# Designing a minibinder against a Pseudomonas antitoxin domain

The target is an antitoxin Xre-like helix-turn-helix domain-containing protein from Pseudomonas aeruginosa, possibly represented here by a single domain.

Target sequence: MSALIKERPSADAVLAKAVLAAREQLGLTQLELAGIVGVDRSAISRWKTQGLRVDSKTGELALLLVRVYRALYALFGGPDQCLDRRQQLHFVG

The starting binder has 85 residues and three helices: MSEEREELLADLRETLRELARKRVEHLGESDSEEAREALREVLESFEKPLRKIERKARNEPGAQKAIEAFRRALEELRELLRELA

The two are predicted to dock like this:
Amino acid sequence: MSALIKERPSADAVLAKAVLAAREQLGLTQLELAGIVGVDRSAISRWKTQGLRVDSKTGELALLLVRVYRALYALFGGPDQCLDRRQQLHFVG
Amino acid sequence: MSEEREELLADLRETLRELARKRVEHLGESDSEEAREALREVLESFEKPLRKIERKARNEPGAQKAIEAFRRALEELRELLRELA
Repeated sequence: MSALIKERPSADAVLAKAVLAAREQLGLTQLELAGIVGVDRSAISRWKTQGLRVDSKTGELALLLVRVYRALYALFGGPDQCLDRRQQLHFVG
Repeated sequence: MSEEREELLADLRETLRELARKRVEHLGESDSEEAREALREVLESFEKPLRKIERKARNEPGAQKAIEAFRRALEELRELLRELA
């Protein structure tokens, strides 16, 4: 493709990366993710290279899913959050 | 600390409601059966994450209240699904 790259659609790339990470952490299949954000499964495979438009219908739903994931992560933790929670309780002890 | 947890639980509930509402809104002029199918897909898709969280947090006392809140949020969406009929 042309080497003319004046702009970086970093917001679109960041969203694609975030929603794919949320899919993985939540244990969703690509089909389940597709159903949540209202696309064909094939569209998801293109997000890694083309990003996901922040100002699209799909982008709105993806952002909301990322927010669901972040709330769940804060509430239940990934591997490291559980350790942090125990450290806080230990100090109160 | 419990206030911060309550805020996170409220945010989770509100975000799930907004996700479901927007998913239906984005169908536009589709019929109500398509809207119900879309909502059903969203609800069913969150059953795996809920079970994963239940397994991960089985022995954490504070986590049980959050798990119940998540389960209740999904039940609220299920009630909205019935109302779309």

The target's site is mostly helical. Ile36, Leu61, Leu64, Leu65, Val68, Ala71, Leu72, Leu75 and Phe76 offer a nonpolar surface, accompanied by charged Glu32, Lys57, Glu60 and Arg67 and by loop residues such as Gly27, Leu28 and Gly38.

All structures and effects described here are unverified predictions from a model, not measurements. Each design modifies the best one so far, called the incumbent, and is compared with it. Replaced residues always belong to the binder, and the residues they touch belong to the target.

## 1. His26 to Arg, Ser45 to Thr, Gln64 to Lys

His26, in helix 1, lies against Lys57 and Leu61 and hydrogen-bonds to the target's Glu60. Ser45, in helix 2, touches Glu32 and Ile36. Gln64, in helix 3, has no stable partner.

These replacements are expected to weaken binding, so the starting design remains the incumbent. Arg26 hydrogen-bonds to Thr58 and the backbone of Val37 and Gly38, Thr45 trades Glu32 for Leu28, and Lys64 stays free. The new bonds may not repay the loss of histidine's contacts.

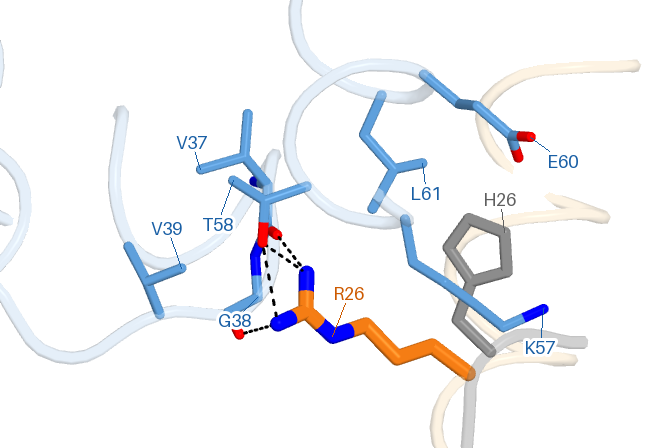
His26 to Arg near target Val37, Gly38, Thr58 and Glu60, with the old side chain gray, the new one orange and the target blue. Here and below, any dashes link polar atoms that lie close in one sampled model; the text follows the consensus of the predictions, so the two can differ.

## 2. Leu12 to Val, Lys22 to Phe, Lys56 to Glu

In helix 1, Leu12 nestles against Val68, Ala71 and Leu72, and Lys22 rests on Leu64. Lys56, in helix 2, grazes Pro79 and Cys82.

With these replacements, predicted binding weakens sharply. The model cannot place the binder reliably, leaving no contacts to read. Valine may be too short for its nonpolar patch, though any of the changes could be responsible.

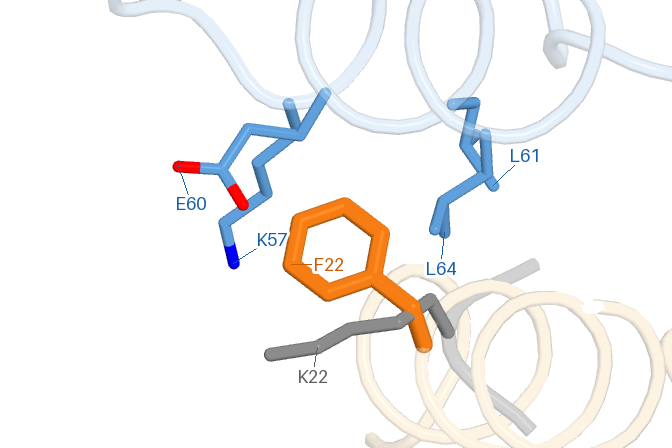
Lys22 to Phe beside target Lys57, Glu60, Leu61 and Leu64.

## 3. Leu8 to Val, Leu19 to Asn, Lys56 to Leu

Along helix 1, Leu8 touches Ala74 and Leu75, while Leu19 sits among Ile36, Leu61 and Leu64. Lys56 only skims the target.

This variant will presumably bind much more weakly than the incumbent. No dependable complex emerges. Asn19 is a plausible culprit, because an amide buried among hydrocarbon side chains loses water without gaining hydrogen-bond partners.

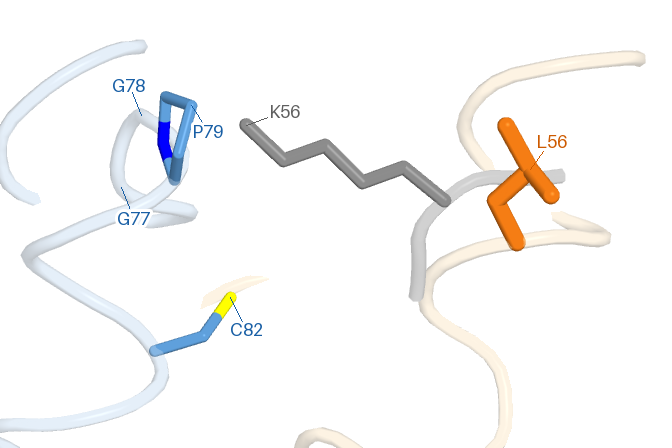
Lys56 to Leu, overlaid on the incumbent's pose, near target Pro79 and Cys82.

## 4. Arg5 to Phe, Ile53 to Met, Ala63 to Ile

Arg5, early in helix 1, brushes Leu75. Ile53 in helix 2 contacts Leu72 and Phe76, and Ala63 in helix 3 also meets Phe76.

On this prediction, the replacements would make binding far weaker. The binder shifts: Phe5 reaches Leu72 and Phe76, Met53 keeps only Phe76, and Ile63 just grazes Leu75. Added bulk may crowd this end of the site.

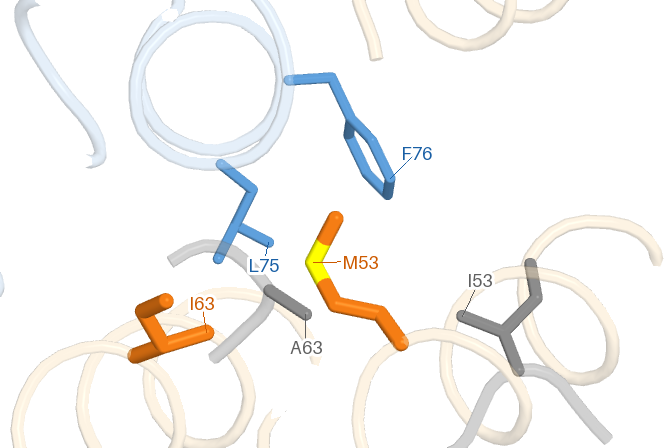
Ile53 to Met and Ala63 to Ile near target Leu75 and Phe76, with the old binder overlaid on the new pose.

## 5. Ser45 to Leu, Lys48 to Pro

Ser45 lies against Glu32 and Ile36. One helical turn along, Lys48 forms a salt bridge with Glu32.

The thing to know about this pair is that it greatly weakens the modelled interaction. Leu45 keeps serine's partners, but Pro48 has none. The binder's Pro49 also loses Leu26, and Ile53 loses Leu72. Proline removes the charge pairing and, lacking a backbone NH, may distort helix 2.

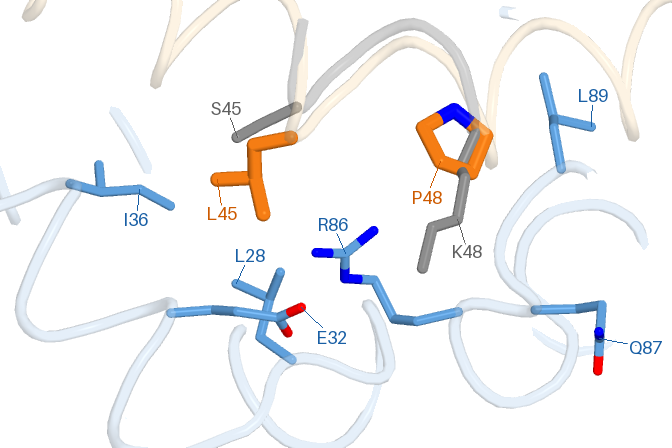
Ser45 to Leu and Lys48 to Pro near target Leu28, Glu32 and Ile36, with the old binder overlaid on the new pose.

## 6. Leu8 to Val, Arg23 to Lys

Leu8 covers Ala74 and Leu75. Arg23, in helix 1, hydrogen-bonds to the Gly35 backbone and lies against Gly38 and Leu61.

Should these replacements be made, recognition of the target is predicted to deteriorate badly. Yet Val8 adds Ala71, and Lys23 keeps the hydrogen bond while exchanging Gly38 for Ile36. These contacts do not explain so large a decline, although arginine's flat guanidinium may fit better than lysine's amine.

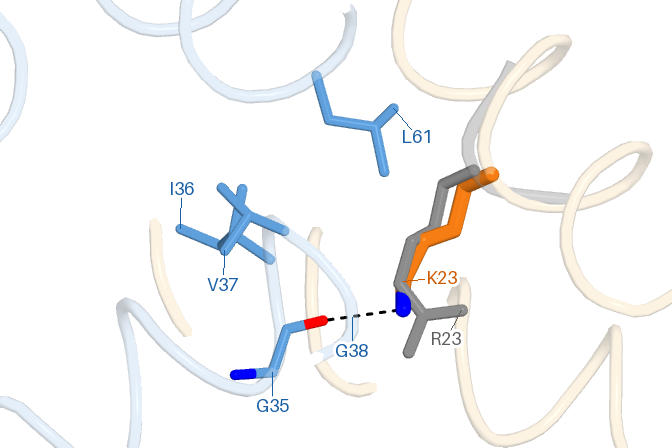
Arg23 to Lys beside target Gly35, Ile36, Gly38 and Leu61.

## 7. Arg23 to Ala, Lys56 to Arg

Arg23 reaches Gly35, Gly38 and Leu61, whereas Lys56 is peripheral.

The pair is expected to weaken binding severely. The binder's placement becomes uncertain. Alanine offers neither arginine's reach nor its side-chain hydrogen bonds, making it a likelier cause than the charge-preserving change at 56.

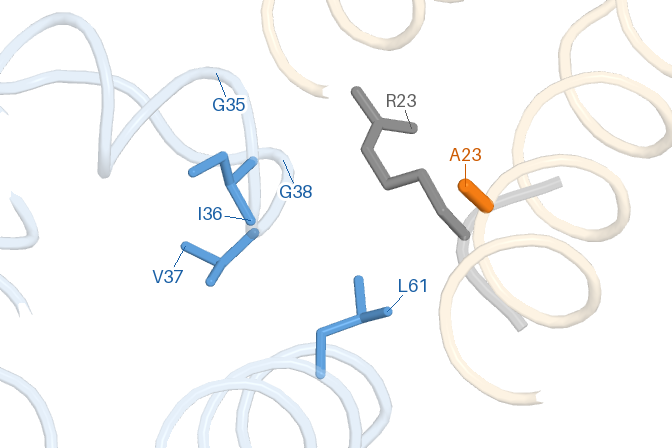
Arg23 to Ala beside target Gly35, Gly38 and Leu61.

## 8. Leu8 to Ala, Ser45 to Thr

Leu8 meets Ala74 and Leu75, and Ser45 meets Glu32 and Ile36.

With this pair, computed binding weakens. Ala8 retains only Leu75, and Thr45 again swaps Glu32 for Leu28, while the binder's Arg23 gains a hydrogen bond to the Ile36 backbone. Threonine also appears in design 1, so its branched shape may suit this spot poorly, but neither design isolates it.

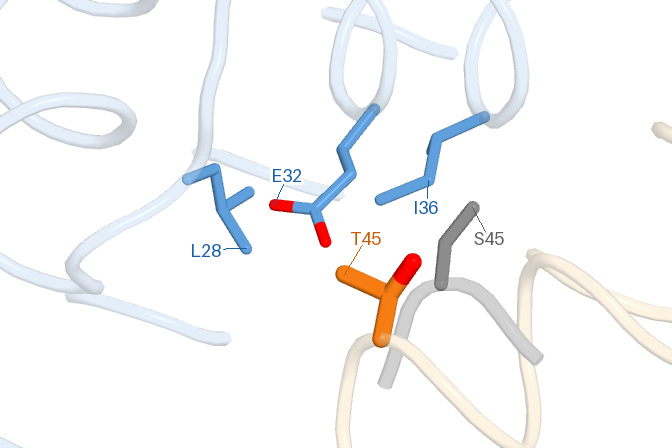
Ser45 to Thr among target Leu28, Glu32 and Ile36.

## 9. Leu9 to Met, Thr15 to Glu

In helix 1, Leu9 touches Leu75, and Thr15 faces Leu64, Arg67 and Val68.

The variant will presumably show far weaker binding than the incumbent. The model finds no convincing arrangement. Glutamate might seem a natural partner for Arg67, but it probably also pushes a charge against Leu64 and Val68.

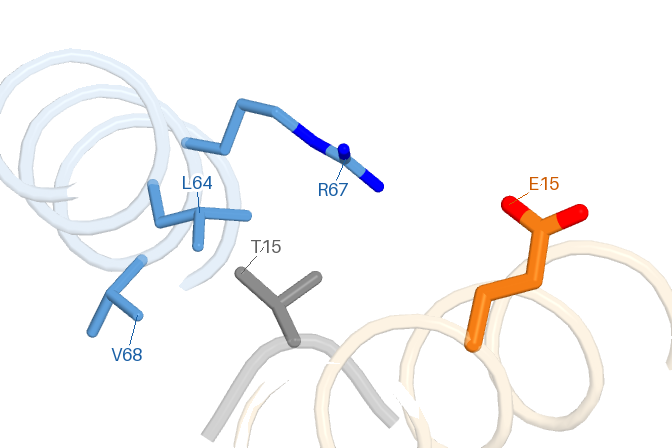
Thr15 to Glu, overlaid on the incumbent's pose, near target Leu64, Arg67 and Val68.

## 10. Leu8 to Ile, Leu12 to Ile, Phe46 to Arg

Leu8 and Leu12 line the stretch from Val68 to Leu75. Phe46, in helix 2, sits against Ile36, Leu65 and Val68.

On this prediction, the changes would make binding much weaker. Ile8 trades Ala74 for Ala71, Ile12 loses Val68, and Arg46 finds no lasting partner. The binder moves, losing the His26 hydrogen bond and bringing its Glu34 near the target's like-charged Asp40. Exchanging a ring for a charge on a nonpolar patch probably contributes.

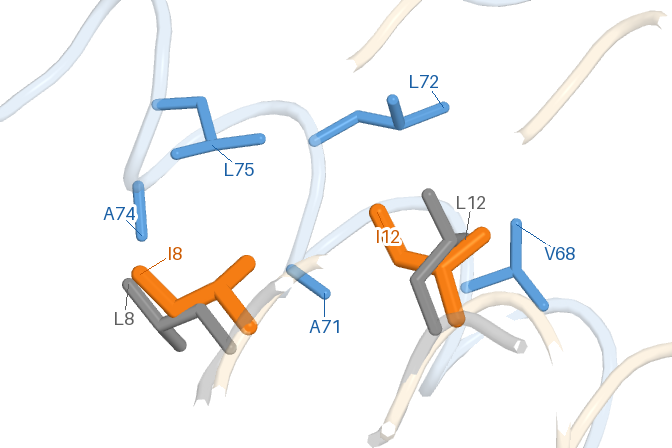
Leu8 to Ile and Leu12 to Ile along target Val68, Ala71, Leu72, Ala74 and Leu75.

## 11. Leu19 to Tyr, Phe46 to Tyr

Leu19 and Phe46 approach Ile36 from different helices, and both also touch nearby target leucines.

The point about these tyrosines is that they are predicted to weaken the interaction drastically. No trustworthy pose results. Each adds size and a hydroxyl, which this nonpolar surface may be unable to accommodate.

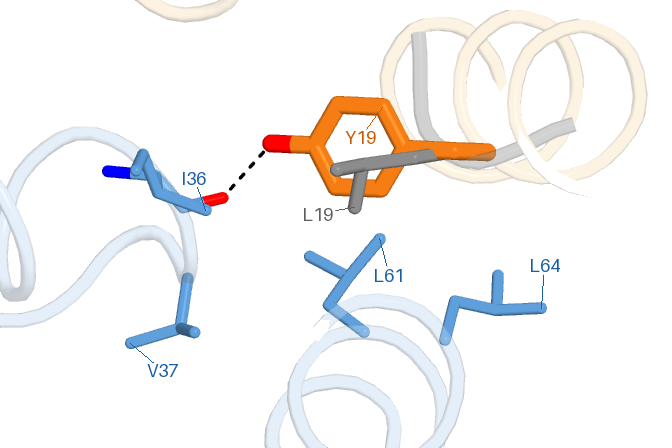
Leu19 to Tyr among target Ile36, Val37, Leu61 and Leu64.

## 12. Arg5 to Glu, Leu8 to Glu, Phe70 to Leu

Arg5 grazes Leu75, Leu8 rests on Ala74 and Leu75, and Phe70, in helix 3, contacts Leu72.

Should all three be replaced, modelled recognition will deteriorate steeply. The binder has no clear docking position. Carboxylates beside Leu75 could be costly to shield from water, and the smaller Leu70 may leave a gap.

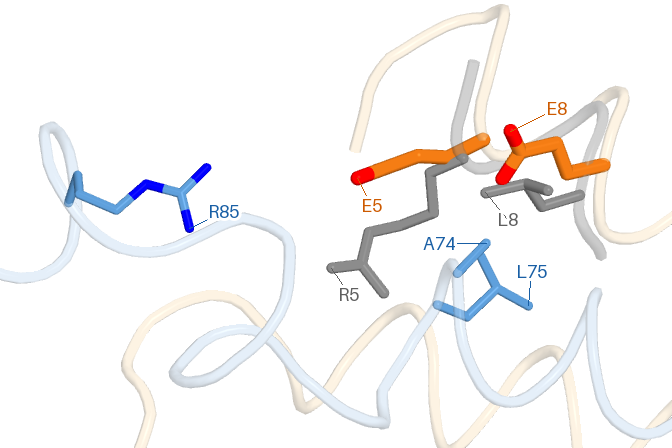
Arg5 to Glu and Leu8 to Glu near target Ala74, Leu75 and Arg85.

## 13. Arg5 to Leu, Glu41 to Leu

Arg5 skims Leu75, and Glu41, in helix 2, skims Gly35.

These replacements are expected to weaken binding. Both leucines remain as marginal as the residues they replace, so the contacts offer no explanation. Extra hydrophobicity at the rim apparently buys no packing.

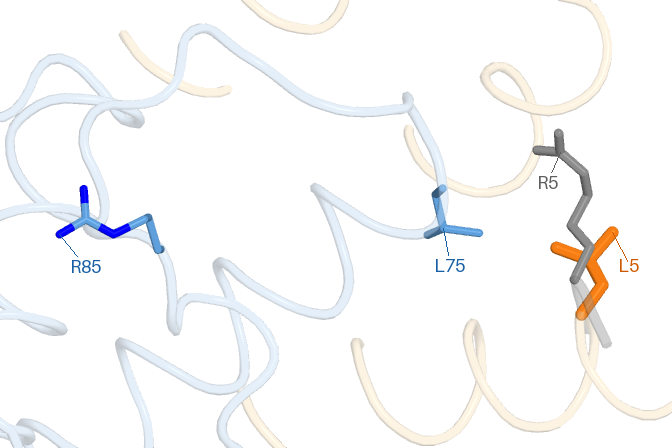
Arg5 to Leu near target Leu75 and Arg85.

## 14. Thr15 to Ala, Gly62 to Ala

Thr15 contacts Leu64, Arg67 and Val68. Gly62, in helix 3, has no regular target partner.

With these alanines, predicted binding improves, and this design becomes the incumbent. Ala15 keeps Arg67 and Val68, while Ala62 stays off the interface. The binder's Ile53 exchanges Leu72 for Phe91, Phe46 loses Ile36, and Pro49 loses Leu28.

Alanine favors helices more than threonine or glycine does, so either change could steady the binder. A small nonpolar residue may also sit more comfortably at 15, consistent with the glutamate result in design 9.

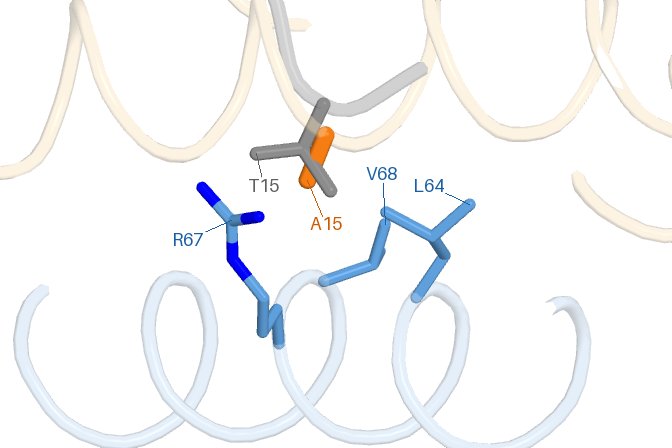
Thr15 to Ala facing target Leu64, Arg67 and Val68.

## 15. Ser45 to Val, Lys48 to Phe, Lys52 to Glu

Ser45 touches Glu32 and Ile36. Lys48 now hydrogen-bonds to the Gly27 backbone as well as pairing with Glu32. Lys52, further along helix 2, brushes His90.

This variant will presumably bind far more weakly than the incumbent. Val45 adds Leu28, but Phe48 and Glu52 merely graze Phe91. As in design 5, losing lysine's salt bridge is a likely cost.

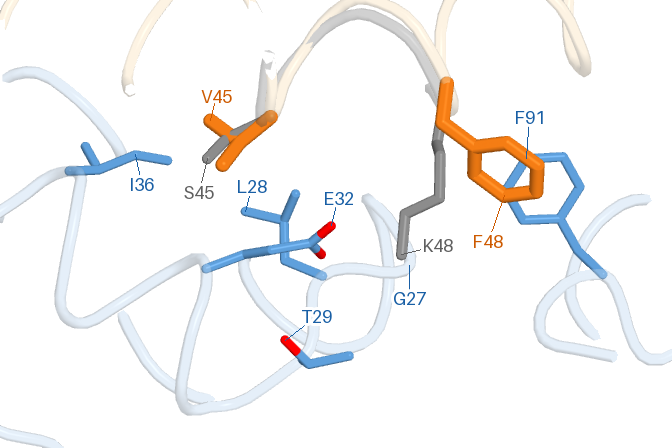
Ser45 to Val and Lys48 to Phe near target Gly27, Leu28, Glu32, Ile36 and Phe91.

## 16. Ala57 to Tyr, Glu60 to Arg

Ala57, in helix 2, makes no consistent contact. The binder's Glu60, in the following loop, rests on Leu83.

On this prediction, the pair would make binding much weaker. Tyr57 lies against Phe76 and hydrogen-bonds to its backbone, while Arg60 lets go of Leu83. The lost contact or reversed charge may matter, but the size of the drop is unexplained.

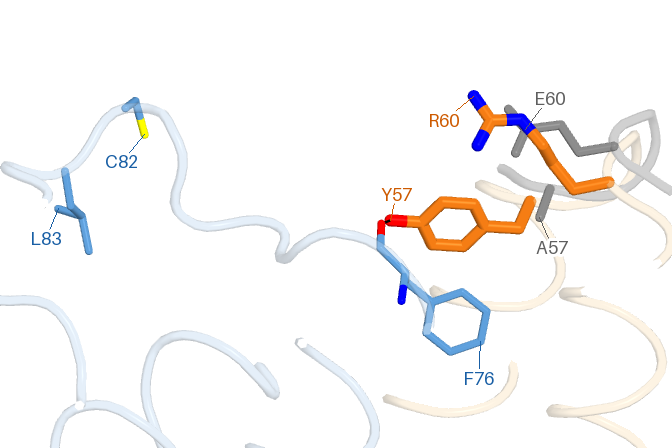
Ala57 to Tyr and Glu60 to Arg near target Phe76, Cys82 and Leu83.

## 17. Pro49 to His, Lys52 to Leu

Pro49, in helix 2, sits against Leu26, and Lys52 lightly touches His90.

The thing to know about these changes is that they greatly weaken the computed interaction. Neither new residue holds a contact, the binder shifts, and its Ser45 loses Ile36. Proline's compact ring may shape helix 2 to fit the target.

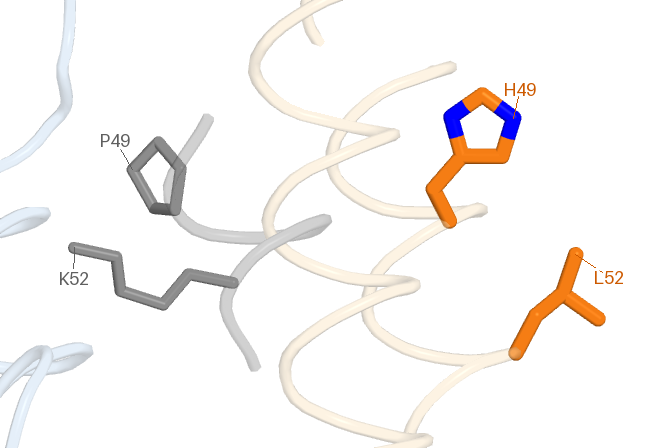
Pro49 to His and Lys52 to Leu, with the old binder overlaid on the new pose.

## 18. Leu8 to Ala, Glu14 to Arg, Lys52 to Arg

Leu8 contacts Ala74 and Leu75. Glu14, in helix 1, has no steady partner, and Lys52 brushes His90.

Should these replacements be made, recognition is predicted to improve, and this design becomes the incumbent. Ala8 keeps both partners, Arg14 stays free, and Arg52 grazes Leu26 and Gly27. The binder's Phe70 gains Phe76, while Leu9 loses Leu75 and Ala63 loses Phe76.

The contacts do not single out a cause. Ala8 also appears in design 8, which fares worse, so its value may depend on the accompanying changes.

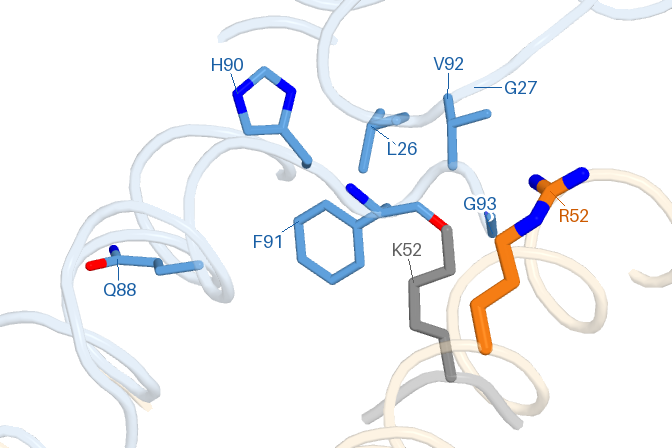
Lys52 to Arg near target Leu26, Gly27, His90 and Phe91.

## 19. Leu12 to Met, Arg23 to Leu, Arg52 to Ile

Leu12 now contacts Ala71 and Leu72, Arg23 still holds Gly35, Gly38 and Leu61, and Arg52 skims Leu26 and Gly27.

These replacements are expected to weaken binding severely. The model settles on no reliable complex. Leu23 cannot supply arginine's hydrogen bond, though Met12 and Ile52 may share the blame.

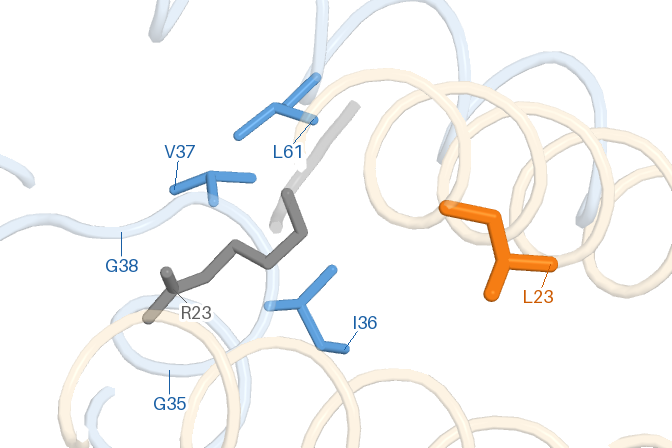
Arg23 to Leu, overlaid on the incumbent's pose, near target Gly35, Gly38 and Leu61.

## The final design

Design 18 is the best overall, with a confidently modelled interface and much stronger predicted binding than the start. It carries Thr15 to Ala and Gly62 to Ala from design 14, plus Leu8 to Ala, Glu14 to Arg and Lys52 to Arg.

Final sequence: MSEEREEALADLRRALRELARKRVEHLGESDSEEAREALREVLESFEKPLRRIERKARNEPAAQKAIEAFRRALEELRELLRELA

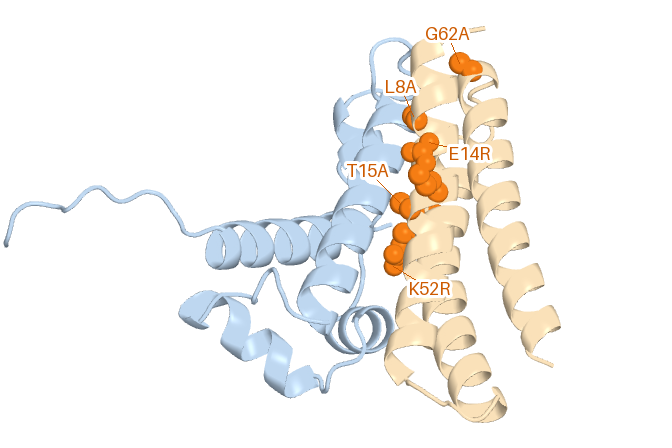
The final complex, with the target pale blue, the binder pale orange and side chains that differ from the start as orange spheres.

## What this target wants from a binder

Every design changes several residues, so these preferences are inferences. The predictions favor a closely fitted nonpolar core: binder Leu12 on target Ala71 and Leu72, Leu19 on Ile36, Leu61 and Leu64, and Phe46 on Ile36, Leu65 and Val68. The binder's Ile53, Ile67 and Phe70 gather around target Phe76, and Pro49 meets Leu26. Small residues serve at binder positions 15 and 45, and alanine can suffice at 8.

Around that core, the predictions favor specific polar partners: binder Arg23 for the target's Gly35 backbone, Lys22 and His26 for its Glu60, and Lys48 for its Glu32 and Gly27 backbone.

They disfavor replacing those partners, putting charged or polar groups into the core, enlarging position 45, crowding Phe76 and adding hydrophobic residues at the rim that find nothing to rest against.